Designing a minibinder against a fungal intradiol dioxygenase domain protein

A tryptophan on a short helical turn, next to a proline and a pair of aspartates, marks one side of this site. A helix bearing aromatic and aliphatic side chains runs alongside it. The target is an intradiol ring-cleavage dioxygenase domain-containing protein from Agaricomycetes, and the binder has 82 residues. All structures and outcomes here are computed, not measured.

Target sequence: MAGFVSAYPTEKAEGLVTRDCSAEIERFNLARREKRGHLKRSLYSNMQNLTCVLSPEVPKQNYVAGAPLQSDVIDGQEGVLLVLDVGILDVTTCQPMPNALVEIWSTNAFGDYGSFLRGATVSESNGIAEFQTIFPGFTSTSANHINIAVHSGSSMTSSTSHNGQLFFTDKWTYIVGMYPPYDQNTHTWIFNDNDSNYAAASQAGFDPIVDLLSIQDDWPQGIVGYITVGINPNNKVN

Starting binder: MAGNMTPEQMVRFMKSILGDDDFDVDSDNLDDILNNEEVMLKILKKLKKSGDEEKIRIFYSILIDNDVSFDILRALAKYARQ

This is the structural model for those sequences.
Amino acid sequence: MAGFVSAYPTEKAEGLVTRDCSAEIERFNLARREKRGHLKRSLYSNMQNLTCVLSPEVPKQNYVAGAPLQSDVIDGQEGVLLVLDVGILDVTTCQPMPNALVEIWSTNAFGDYGSFLRGATVSESNGIAEFQTIFPGFTSTSANHINIAVHSGSSMTSSTSHNGQLFFTDKWTYIVGMYPPYDQNTHTWIFNDNDSNYAAASQAGFDPIVDLLSIQDDWPQGIVGYITVGINPNNKVN
Amino acid sequence: MAGNMTPEQMVRFMKSILGDDDFDVDSDNLDDILNNEEVMLKILKKLKKSGDEEKIRIFYSILIDNDVSFDILRALAKYARQ
């Protein structure tokens, strides 16, 4: 009755029963933070991002094929450094998933897409794909987010298993929005609750908010973002 | 710098920006100050006028580290982005 909605996508798997991965996700989330010494510095009172699986799937919006195989996607853009720790978890095994190609793309500080801030890297043996990017600039058309695509294999030609969006709290977006160069961004903010993709994920019981901690307690120098994305590697999306 | 300030240090910082111009800020309670839109806007206006970028960073870090209502954040952001 006090049901937490599992981070599972709705599954029509045949044969064996799909597992609830909550314990494995919690362990995975804690291990990544312990490695960086962040257990005492969490910005949230309880762990929120057991998975980031947007449901339903979103189209690849503003996607450009052929993004560089690079984990540092900053490409000379000014902004608040965001070290984004993306944990990939296979929901059919409840284990971290190595060798999954992860693509991200996002706006610059002014809310513009371009050839910058796009890249792909393969999840390592521990299931982590780490990127260096900037906190994205807000837009007037959607709540502030980073776009993600996760492939079932390590090649750009491997099928995509999940297309999603990684969101930030409205508080972070407002405060970063007052800091240069974001203070020159002319867009009007869209709250998360007014974004249909955020609402769909939230209604399905997922929490697509990246967990942020400041580097050295000085957030303009940089922040670390954590999120776990559960995927079904047999799922095929465009 | 700002990331390690106690609430008392934050109050002293904000009162030092206001100076003698605002005797209505008698509280030593951080939340009372942070929830006062007029005071918070006045602090930001004085900081922007002074051009002291280090103090502006400290003020924004105080916002990150504390609960500030969205009405106040909206007002501050509207001013900061003009």

At the outset, binder helices 4 and 5 lie against the target helix spanning D170 to M178, with helix 4 also reaching the target's W219. Each candidate makes substitutions in the current lead, initially the starting binder, and is compared with it.

1. What happens when R57L, Y60M and R81S are made together? The candidate ranks far worse, and no reliable bound arrangement emerges. In helix 4, R57 forms a salt bridge with target D218, and Y60 rests on target M178 and Y179. In helix 5, R81 hydrogen-bonds to the target backbone at N185 and H187. All three side chains change at once, so none can be singled out.

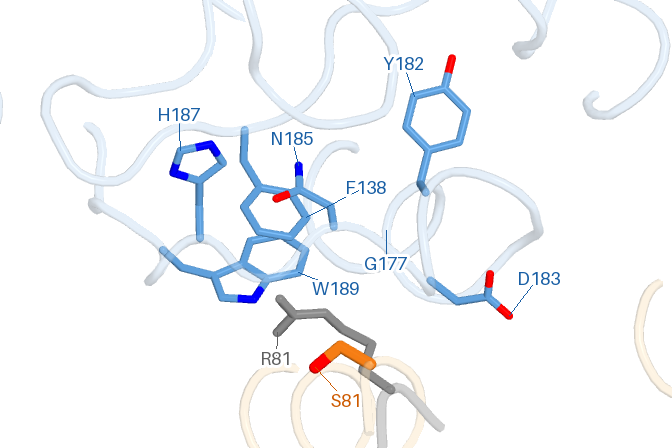
R81S near target F138, N185, H187 and W189, with the old side chain gray, the new one orange and target residues blue. In every panel, a dashed line is a polar contact in that particular model; the text goes by what most predictions agree on, which may be fewer bonds.

2. How does A77R fare in helix 5? The modelled interface deteriorates. The alanine sits against target M178 and W189, whereas the arginine spreads over F138, Y174, G177 and M178. Binder F70 gains target F191, but neighboring R81 loses its contacts with target F138, H187 and W189. A long, charged side chain probably crowds this largely nonpolar spot.

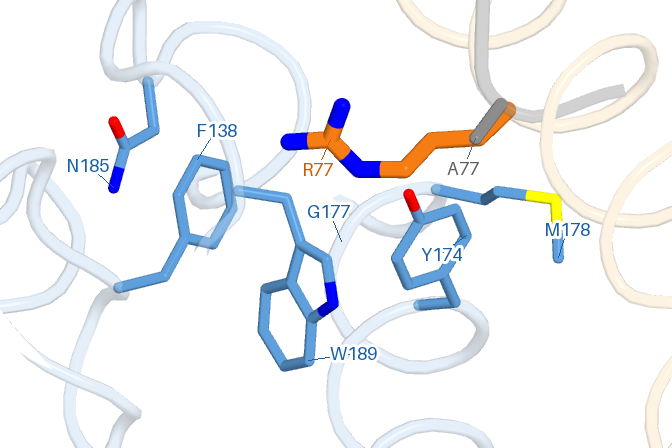
A77R with target F138, Y174, M178 and W189.

3. What does D65N do in helix 4? The ranking is essentially unchanged. The aspartate has no lasting contact with the target, and the asparagine only grazes target K171. Removing the charge seems to matter little here, and the starting binder remains the current lead.

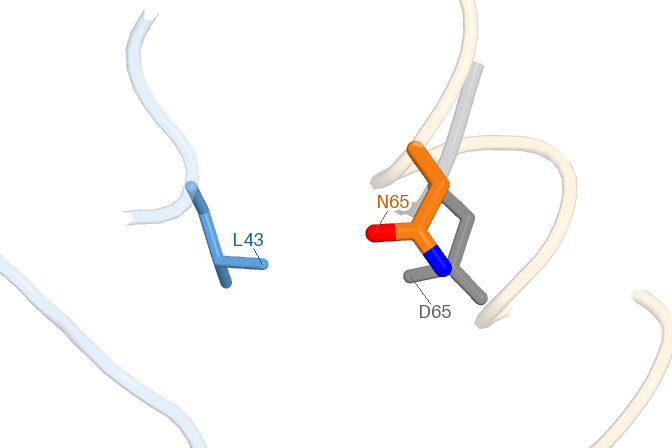
D65N with target L43.

4. And reversing a charge with R81E? This candidate scores far below the current lead, with no dependable placement on the target. The arginine lies against target F138, D183 and W189 and hydrogen-bonds to the nearby backbone. Glutamate plausibly brings an unwelcome negative charge close to D183 and the backbone oxygens of that loop.

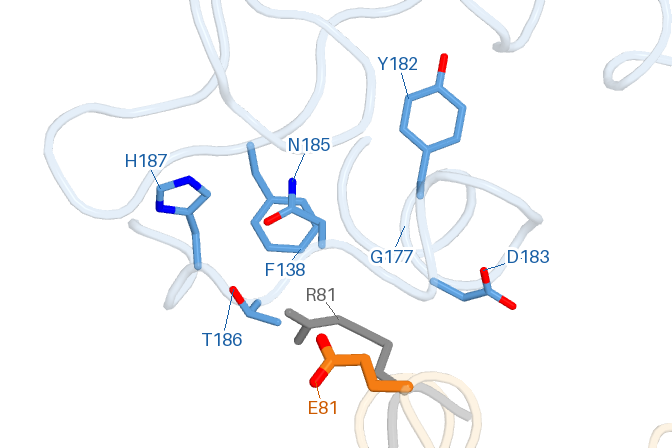
R81E with target F138, D183, N185 and H187.

5. What comes of combining F23P, I64M and D65N? The modelled interface improves, and all three are carried forward. Binder loop position 23 makes no persistent target contact before or after, and N65 just brushes target K171. Like the isoleucine, M64 nestles against target W172, I175 and W219, with a backbone hydrogen bond to K171. Flexible methionine may fit this hydrophobic patch better, but the contacts do not reveal which substitution helps.

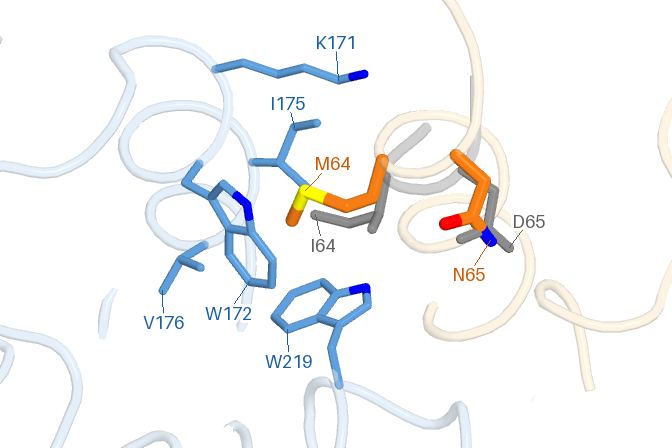
I64M and D65N with target K171, W172, I175 and W219.

6. How does an aromatic ring do at the end of helix 5, in R81F? It is predicted to bind worse. Phenylalanine keeps contact with target F138 and W189 and adds G177 and D183, but gives up the hydrogen bonds to N185 and H187. Binder Y60 and L76 also gain contacts. The broad, rigid ring may suit this partly polar loop poorly, though the contacts leave the cause open.

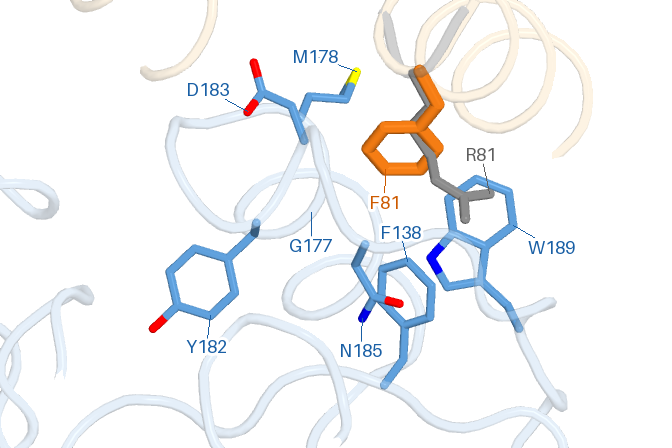
R81F with target F138, G177, D183 and W189.

7. What if A77G removes a side chain altogether? The candidate ranks about level with the current lead and is not kept. Alanine's packing on target M178 and W189 gives way to faint contact with Y174 and M178, while binder L76 settles against M178. Set beside A77R, this suggests that staying small matters more here than the methyl group does.

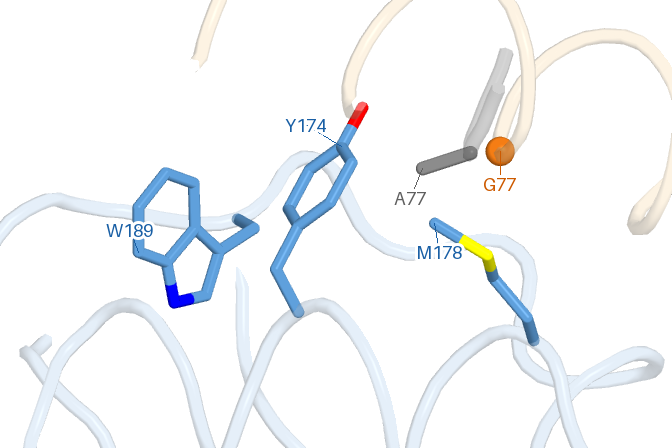
A77G with target Y174, M178 and W189.

8. Does K48E, over in helix 3, make a difference? The modelled interaction gets weaker. Lysine only skims target M178 and D183, and glutamate makes no steady contact. Elsewhere, binder A77 trades target W189 for Y174, and binder Y60 gains target W219. These shifts explain little, but a negative charge near D183 may be unfavorable even without touching it.

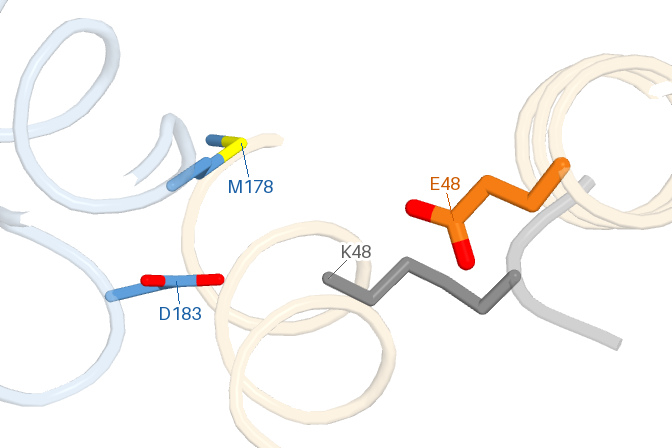
K48E with target M178 and D183.

9. What is the effect of S61F in helix 4? The candidate scores below the current lead. Serine hydrogen-bonds to target W219, whereas phenylalanine hardly reaches it. Binder Y60 gains contact with W219, and binder L63 and L76 with target M178, without rescuing the result. The ring is perhaps too large to settle into this space.

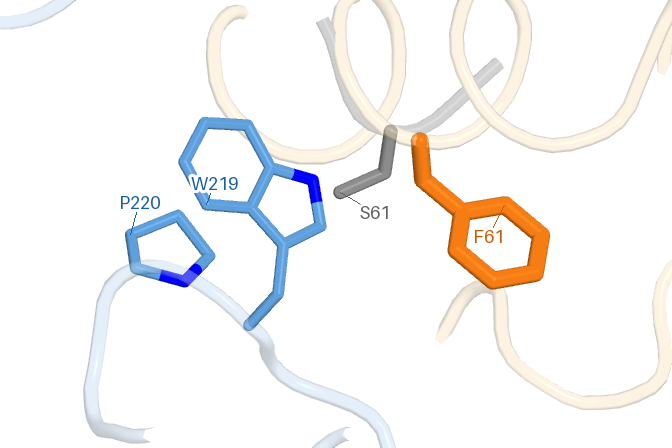
S61F with target W219 and P220.

10. What about S61V at the same position? It is predicted to bind better and becomes the current lead. Valine gives up the hydrogen bond to target W219 and rests against P220. Binder Y60 now packs against W219 and forms a backbone hydrogen bond with it, and binder N65 bonds to the backbone of target D217, although binder L63 loses a backbone bond to target K171. A compact nonpolar group apparently helps seat helix 4, with serine's hydrogen bond dispensable.

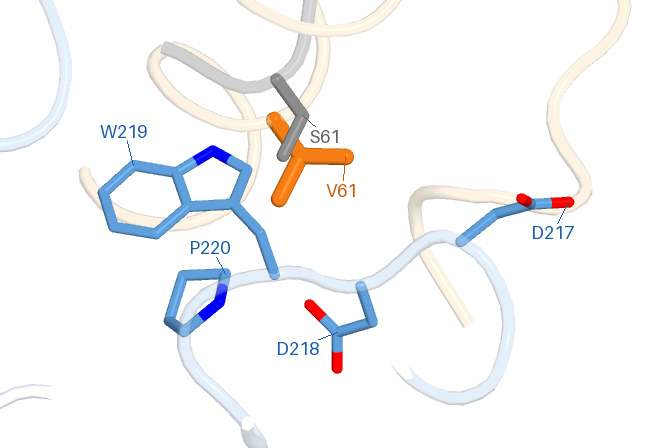
S61V with target D217, D218, W219 and P220.

11. How does the interface respond to M64E? It deteriorates sharply in the model. Glutamate touches the same target residues as methionine, W172, I175 and W219, and keeps the backbone bond to K171, while binder N65 loses its bond to target D217. The likely cost is burying a carboxylate among hydrophobic side chains. The same neighbors can surround very different chemistry.

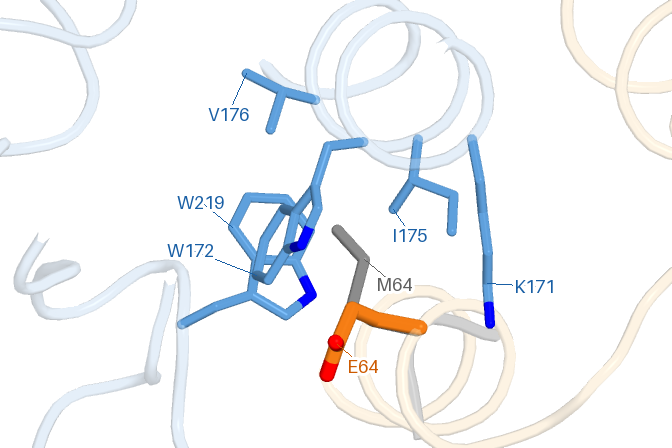
M64E with target K171, W172, I175 and W219.

12. Where does R81I land? It scores about the same as the current lead, which stays in place. Isoleucine contacts target G177 and W189, dropping arginine's contacts with F138 and D183 and its hydrogen bonds to the loop. Binder L73 and R74 also lose packing on the target helix. Those hydrogen bonds therefore seem replaceable, and their loss alone is unlikely to explain R81F or R81E.

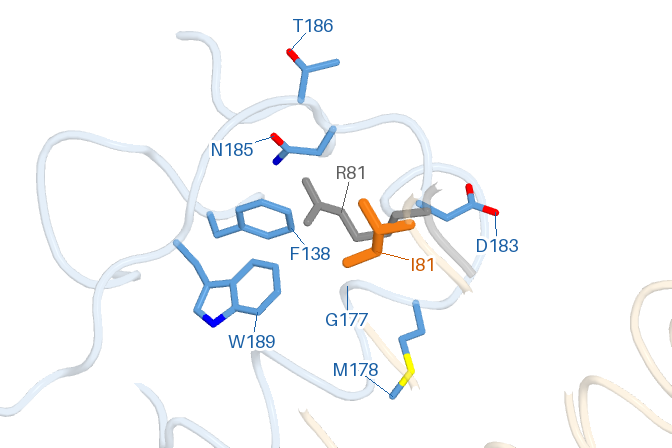
R81I with target F138, G177, D183 and W189.

13. What does M1I change at the binder's N-terminus? The ranking holds steady, and the substitution is not adopted. Methionine has no consistent target contact in this comparison, and isoleucine merely grazes target Q216. Binder L73 loses target M178 and binder R81 loses target D183, at no evident cost. This chain end probably contributes little.

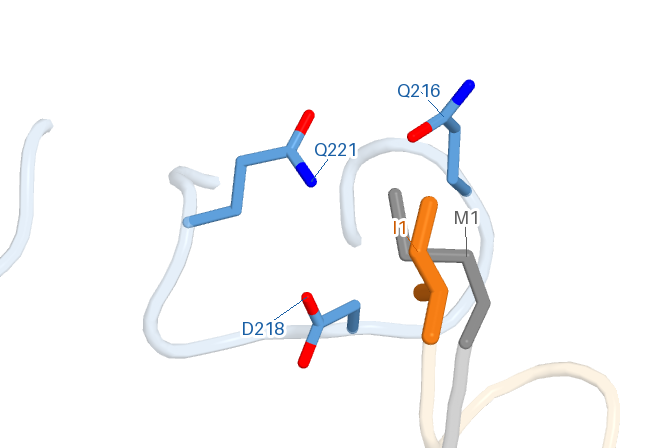
M1I with target Q216, D218 and Q221.

14. How does F70L play out in helix 5? The modelled interaction gets stronger, and this becomes the current lead. Leucine keeps phenylalanine's contacts with target D170 and K171 and exchanges F191 for Y174. Binder L73 shifts from target M178 to K171, and binder R81 loses target D183. The smaller hydrophobic side chain may let helix 5 sit more snugly along the target helix.

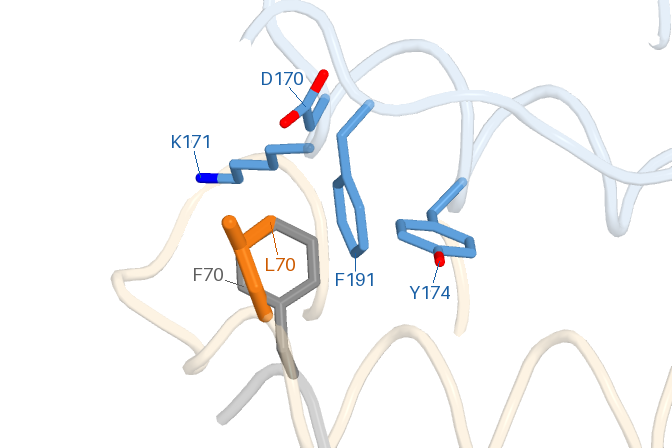
F70L with target D170, K171, Y174 and F191.

15. What follows from R57K, which keeps the positive charge? The candidate ranks worse. Lysine retains both the salt bridge with target D218 and the packing on Y179 and P220, but binder N65 loses its bond to the backbone of target D217. Arginine's flat guanidinium group may hold this end of the interface better, though the residue's own contacts show no difference.

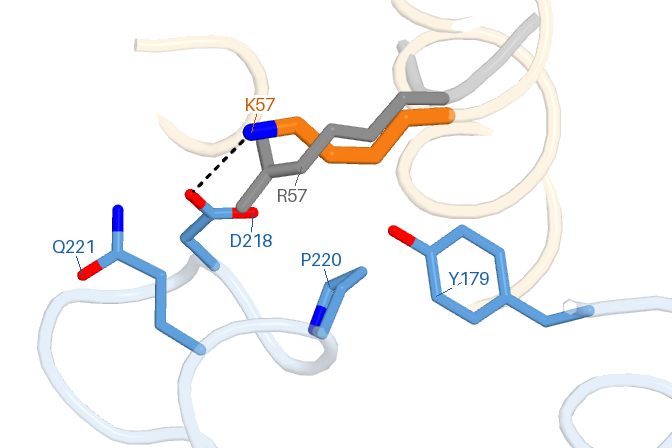
R57K with target Y179, D218 and P220.

The best design overall is candidate 14, carrying F23P, S61V, I64M, D65N and F70L. It ranks far better than the starting binder, and its interface is predicted with confidence.

Final binder: MAGNMTPEQMVRFMKSILGDDDPDVDSDNLDDILNNEEVMLKILKKLKKSGDEEKIRIFYVILMNNDVSLDILRALAKYARQ

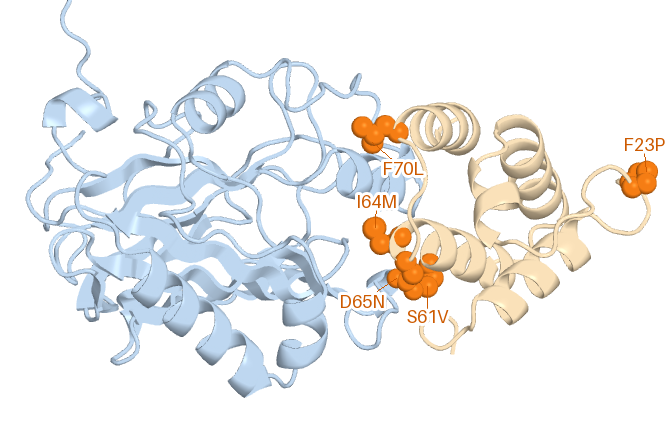
The final complex, with the target pale blue, the binder pale orange and side chains that differ from the start as orange spheres.

What does this target want from a binder? The predictions favor a hydrophobic core with polar contacts at its edges. On binder helix 4, that means a nonpolar residue such as methionine at 64 against target W172, I175 and W219, compact valine at 61 against P220, and arginine at 57 paired with D218. Binder Y60 covers target M178, Y179 and W219, and binder N65 reaches the backbone of target D217, though neither is shown to help on its own.

On binder helix 5, the predictions favor leucine at 70 beside target K171 and Y174, a small residue at 77 near M178, and arginine or isoleucine at 81. Binder L63, L73, L76 and A80, which are never varied, add nonpolar packing along the target helix. They disfavor glutamate at binder positions 64, 81 and 48, phenylalanine at 61 or 81, arginine at 77 and lysine at 57.